# Mutations in a minibinder against ribosomal protein uL23

The target was uL23, a protein of the large ribosomal subunit, from Planctomycetota. The sequence used may represent a single domain, and the binder was an 88-residue helical minibinder.

Target sequence: MLEPHYILRRPLLTEKSTQAMESANMYTFEVDRRASKRDIKAAVEKAFGVTVEKVNTQNRKGGSRRFRYGTVEAGEWKRATVRIAEGQKIDLF

Starting binder: SERAVRRELRYLMRGSRDPDTVAFIAMLIMKGVAEEYRDGVDEALRLVLFIVRQVSRRFLGGSPEHVERFLEEHPLMKEVLEEVKARQ

Co-folded model of the target and the binder:
């Protein structure tokens, strides 16, 4: 089993994602571009002790700005949105 | 293993990653240590404290006051540290 810190890179905290956390219990992360939905589900569940009901992913293209985040890939990164079970929360603040 | 934790931490703190990103990934490493050493309470605490001190030293400083302030600014790391302390 891959450790969560190999999969999850950081939470994405935008106006839209913050609203989704509050209204739909959905959390958004930058993740390893090679991570499957199954990998992401397992990583979030292990890291935070929650039950993940749904994972959506989007492959994202390019920013040169990734030179500032260690293992830099000038191209693709993956965004994952997870919904967790009702009554559970991840406190990212 | 302790040596593996030290290696991963050095890689994490190289470069120009911002403190919030580093703290989040460090918190995940701390959770992994807490799980791996669940039955080794003193060892888990020592490694988790080591992680916190190294990250604080990188961004604020290594004094107890700096570490306390860093943890107040990064509550997810503080939460994991408190969970490990509670096993004592």

The site on the target comprised helical residues (Pro4, His5, Tyr6, Ala47, Phe48), strand residues (Arg9, Arg10, Pro11, Phe29) and loop residues (Leu8, Asp32, Arg34, Asp91, Leu92, Phe93). All structures and binding outcomes were computed, and none was measured. Each mutant was made from the running best, initially the starting binder, and only improvements were carried forward.

## Arg17 to Ile

Binder Arg17 lay in a loop, with unknown contacts because the starting design could not be placed reliably on the target. Against the running best, the Ile mutant was predicted to bind worse. Its placement was also uncertain, so no contact could explain the difference.

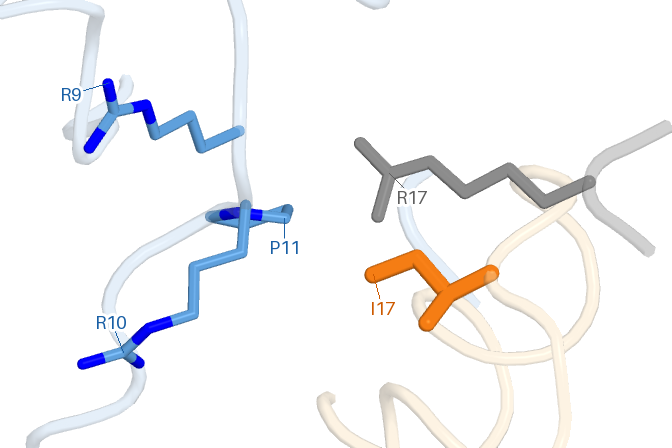
Arg17 to Ile, with the old binder laid onto the new pose, showing the old side chain in gray, the new one in orange and target Arg9, Arg10 and Pro11 in blue. These views use one predicted model apiece and draw its polar contacts as dashes; the text goes by what most predictions agree on, which may be fewer bonds.

## Glu8 to Ser and Leu12 to Val

Both positions lay in binder helix 1, still without assignable contacts. Computationally, the binder carrying both mutations compared favorably with the running best, and it took that place. Ser8 hydrogen-bonded to target His5 and Tyr6 and rested against His5, whereas Val12 made no consistent contact. A small hydroxyl side chain may suit these polar rings, although neither mutation was tested alone.

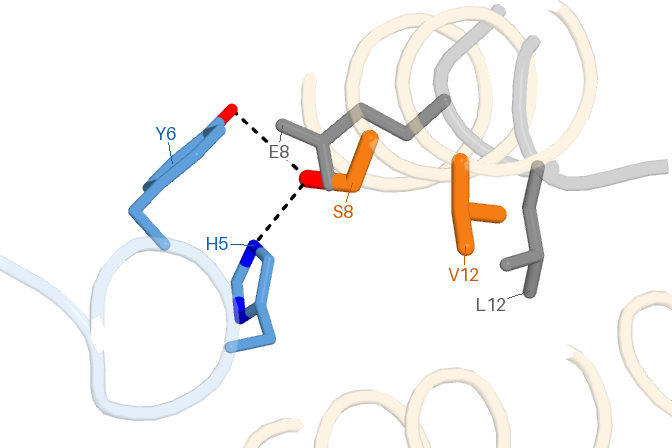
Glu8 to Ser and Leu12 to Val, with target His5 and Tyr6.

## Arg17 to Lys

In the new running best, binder Arg17 sat near the similarly charged target Arg9. What Lys produced here was weaker predicted binding. The complex no longer had a well-defined arrangement. Since both Ile and Lys fell short, arginine may offer something beyond its charge, but the contacts did not show what.

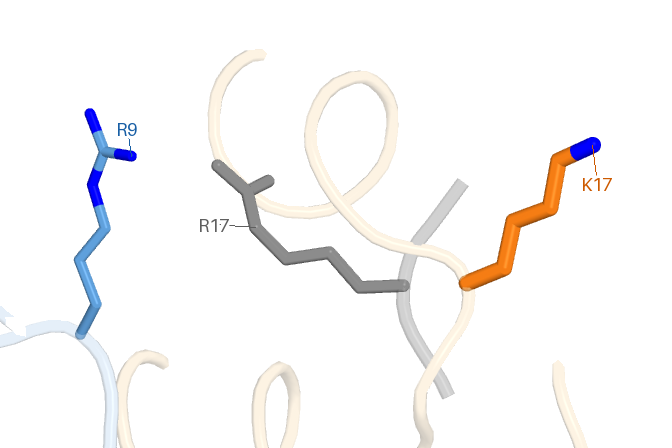
Arg17 to Lys, with target Arg9.

## Ser8 to Gln and Phe24 to Tyr

Binder Ser8 hydrogen-bonded to target His5 and Tyr6, while Phe24, in helix 2, lay against target Arg9, Arg10, Pro11, Phe29 and Phe48. Relative to the running best, the prediction for this double mutant was far worse. It could not be positioned with confidence. Gln may have been too long for the serine's hydrogen bonds, or the Tyr hydroxyl may have been costly to bury in a largely nonpolar patch. The two effects could not be separated.

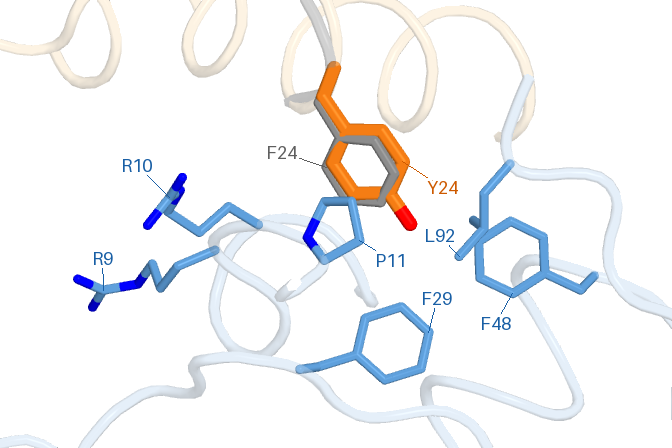
Phe24 to Tyr, with the mutant laid onto the earlier design's pose beside target Arg9, Arg10, Pro11, Phe29, Phe48 and Leu92.

## Ile25 to Asp

Ile25, in binder helix 2, leaned against target Arg9. In the calculations, the binder carrying Asp bound much less favorably than the running best. No dependable binding geometry emerged. Although an acid beside an arginine looks attractive, the short carboxylate may have given up packing without reaching a partner that repaid its loss of water.

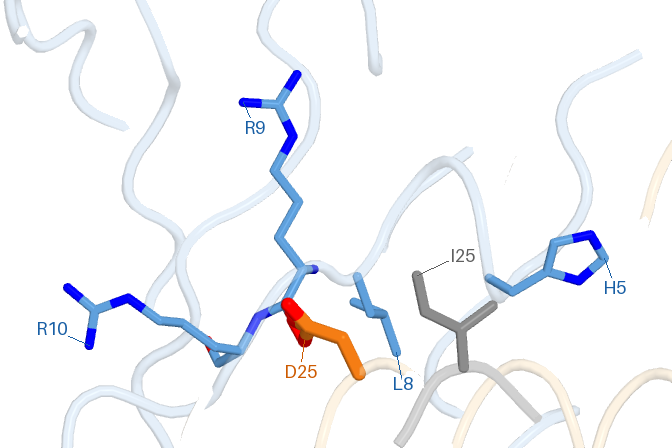
Ile25 to Asp, with target His5, Leu8, Arg9 and Arg10.

## Ile25 to Arg

The same Ile25, in contact with target Arg9, was next changed to Arg. This mutation produced much tighter predicted binding and gave the new running best. Arg25 still packed against Arg9 and added a hydrogen bond to the backbone of target His5, while binder Leu28 gained contact with target Pro4. The long side chain probably preserved packing while delivering a donor to the backbone, outweighing the repulsion between neighboring positive charges.

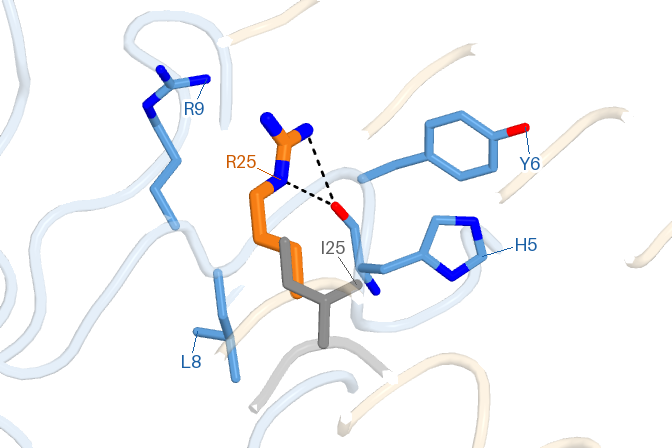
Ile25 to Arg, with target His5, Tyr6, Leu8 and Arg9.

## Tyr11 to Arg

Tyr11, in binder helix 1, rested on target Tyr6. With Arg in its place, modelled binding was worse than for the running best. Arg11 kept the Tyr6 contact but approached the positive target Arg34. Elsewhere, binder Asp18 met target Phe67, binder Pro19 met target Tyr69, and binder Glu73 formed a salt bridge with target Arg68. These additions apparently did not offset the repulsion or the loss of ring-to-ring packing.

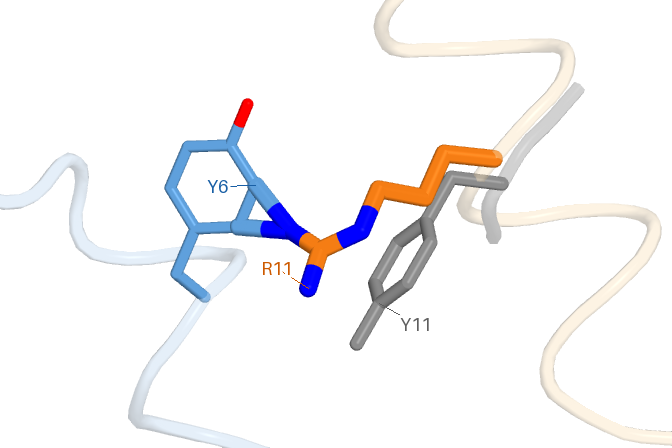
Tyr11 to Arg, with target Tyr6.

## Gly15 to Glu

Gly15, in binder helix 1, only grazed target Arg9. Computationally, the binder carrying Glu bound more favorably than the running best, and the mutation was kept. Glu15 formed a salt bridge with Arg9, an interaction unavailable to glycine. That pairing likely outweighed the cost of lying near the negative target Asp32.

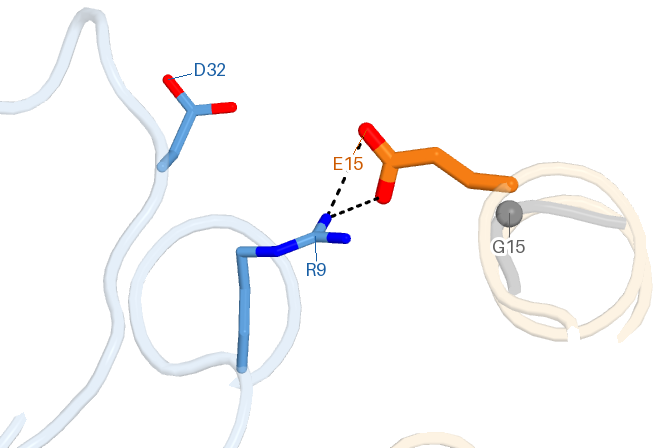
Gly15 to Glu, with target Arg9 and Asp32.

## Phe24 to Trp

Binder Phe24 now nestled among target Leu8, Arg9, Arg10, Pro11, Phe29 and Phe48. What the change to Trp produced was weaker predicted binding. Trp24 touched the same residues, but its neighbors changed: binder Thr21 lost target Arg9, and binder Leu28 exchanged target Pro4 for Phe48. The larger ring may have nudged helix 2 out of its preferred seat.

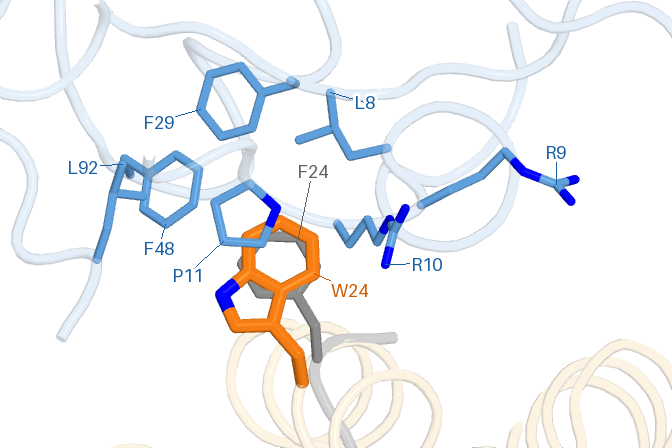
Phe24 to Trp, with target Leu8, Arg9, Arg10, Pro11, Phe29, Phe48 and Leu92.

## Arg25 to Tyr

Binder Arg25 hydrogen-bonded to the target His5 backbone and lay along target Arg9. Set against the running best, the Tyr mutant was predicted to be far worse. Its position on the target became uncertain. Tyr removed the like-charge pairing, but its rigid ring presumably could not follow the path that arginine took to the backbone.

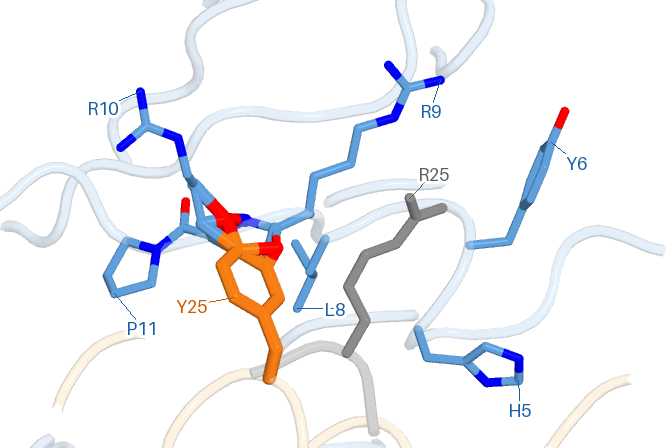
Arg25 to Tyr, with target His5, Tyr6, Leu8, Arg9, Arg10 and Pro11.

## Arg25 to Lys

Binder Arg25, with the same contacts to target His5 and Arg9, was also changed to Lys. In the model, this binder compared very unfavorably with the running best. Lys25 hydrogen-bonded to the backbones of target His5 and Leu8 and still lay against the positive Arg9, so the contacts did not explain the large drop. The flat guanidinium group of arginine may fit in a way that an amine cannot.

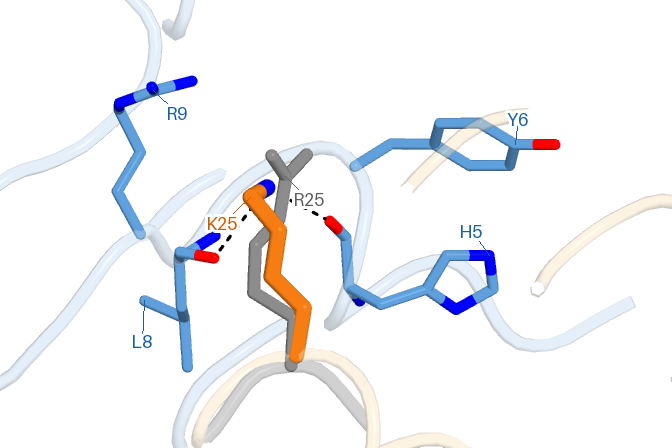
Arg25 to Lys, with target His5, Tyr6, Leu8 and Arg9.

## Met13 to Tyr

Met13, in binder helix 1, had no persistent contact with the target. Changing it to Tyr produced weaker computed binding. Tyr13 did not engage the target either, but binder Glu15 traded its salt bridge with target Arg9 for a backbone hydrogen bond. The bulky ring may have acted indirectly by shifting helix 1.

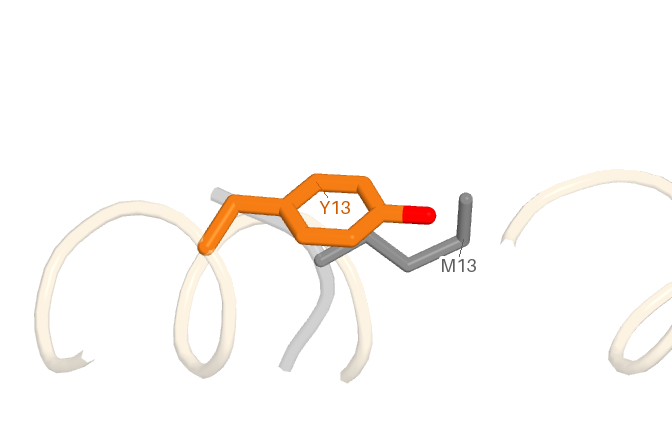
Met13 to Tyr, with no target residue near enough to be drawn.

## Glu15 to Lys and Leu76 to Lys

Binder Glu15 paired with target Arg9, and Leu76, in helix 5, touched target Leu92. Against the running best, the double mutant's predicted binding was far worse. Lys15 held no steady contact. Lys76 formed a salt bridge with target Asp91, hydrogen-bonded to its backbone and packed against Asp91, Leu92 and Phe93. Loss of the Arg9 salt bridge was a plausible cause, but a penalty from replacing the nonpolar Leu76 could not be excluded.

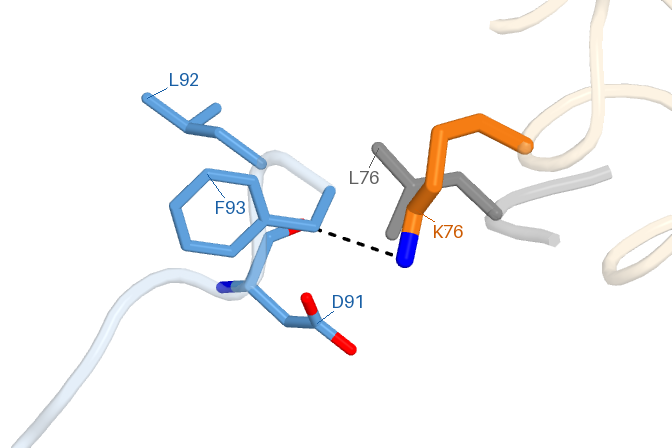
Leu76 to Lys, with target Asp91, Leu92 and Phe93.

## Leu28 to Ile and Pro75 to Val

Leu28, in binder helix 2, contacted target Pro4, His5 and Leu8, while Pro75, in helix 5, sat against target Phe93. Computationally, the binder carrying both mutations bound far less favorably than the running best. Ile28 retained the same partners, whereas Val75 only brushed Phe93. Looser packing there, or the poorer fit of beta-branched residues in helices, may have contributed, and neither mutation could be singled out.

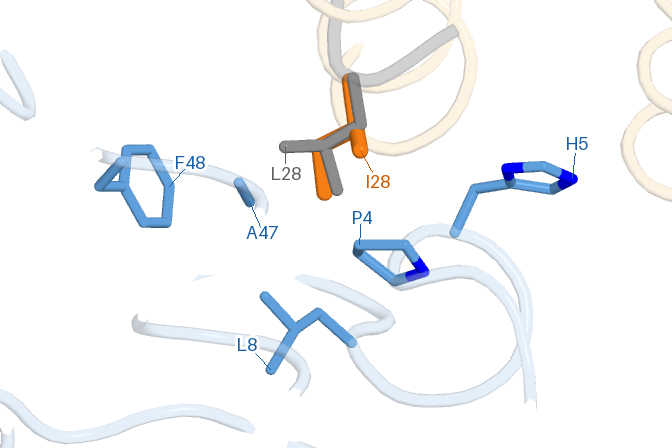
Leu28 to Ile, with target Pro4, His5, Leu8, Ala47 and Phe48.

## Glu43 to Met

Glu43, in binder helix 3, made no lasting contact with the target. The change to Met left predicted binding essentially unaltered and was not carried forward. Met43 likewise stayed out of the interface, which probably explained why removing the charge mattered so little.

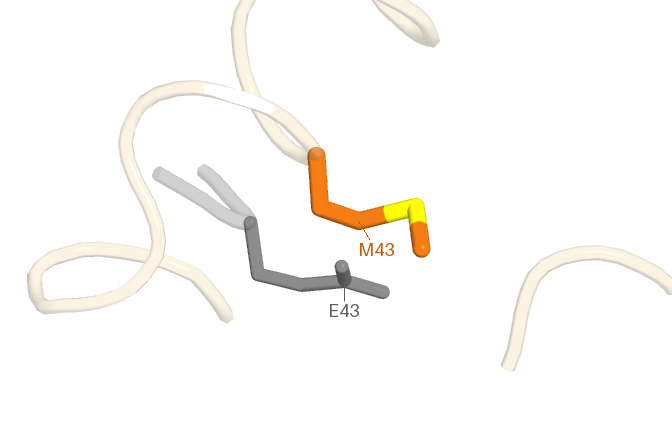
Glu43 to Met, with no target residue close enough to appear.

## Phe24 to Leu

Binder Phe24 covered target Leu8, Arg9, Arg10, Pro11, Phe29 and Phe48. Compared with the running best, the Leu mutant was predicted to bind far worse. It had no reliable placement on the target. Together with the Trp result, this suggested that hydrophobicity alone was insufficient and that the patch suited a flat ring of phenylalanine's size.

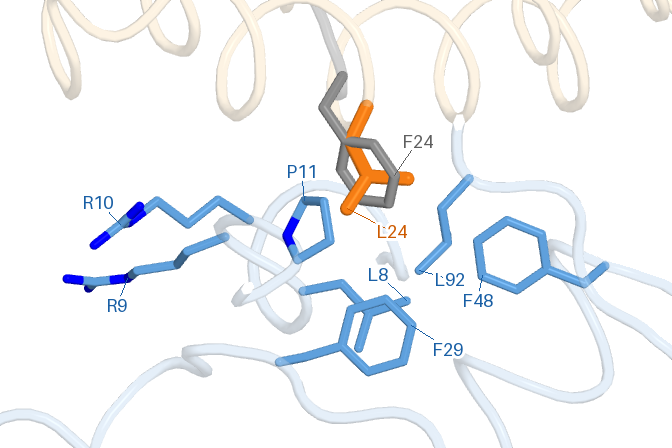
Phe24 to Leu, with target Leu8, Arg9, Arg10, Pro11, Phe29, Phe48 and Leu92.

## The best design and the target's preferences

The best design overall combined Glu8 to Ser, Leu12 to Val, Gly15 to Glu and Ile25 to Arg. It had a confidently modelled interface and was predicted to bind far better than the starting binder.

Final binder: SERAVRRSLRYVMRESRDPDTVAFRAMLIMKGVAEEYRDGVDEALRLVLFIVRQVSRRFLGGSPEHVERFLEEHPLMKEVLEEVKARQ

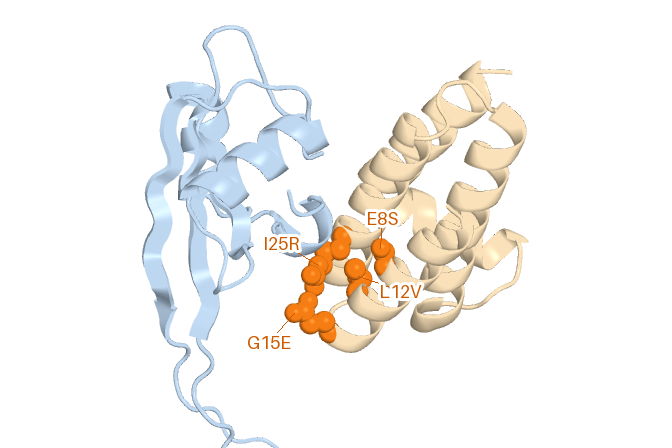
The whole final complex, with the target in pale blue, the binder in pale orange and the side chains that differ from the start as orange spheres.

The predictions favored an interface centered on binder helix 2. Position 24 was best served by Phe, set into the patch around target Pro11, Phe29 and Phe48. Position 25 favored Arg, which lay along target Arg9 and reached the His5 backbone. Binder Thr21, Leu28, Ile29 and Lys31 supplied the surrounding packing, although their individual contributions were not isolated.

On binder helix 1, the predictions favored an acid at position 15 to pair with target Arg9, and Tyr over Arg at position 11 against target Tyr6. A small hydrogen-bonding Ser8 beside target His5 was supported only by double mutants, as were binder Pro75 and Leu76 against target Phe93 and Leu92.

The changes to avoid, according to the predictions, were Trp or Leu at binder position 24 and Asp, Tyr or Lys at 25, along with Ile or Lys at 17 and Tyr at 13. Charge alone was a poor guide: around the same target Arg9, the predictions favored an acid that could form a salt bridge and an arginine that could pack and reach the nearby backbone.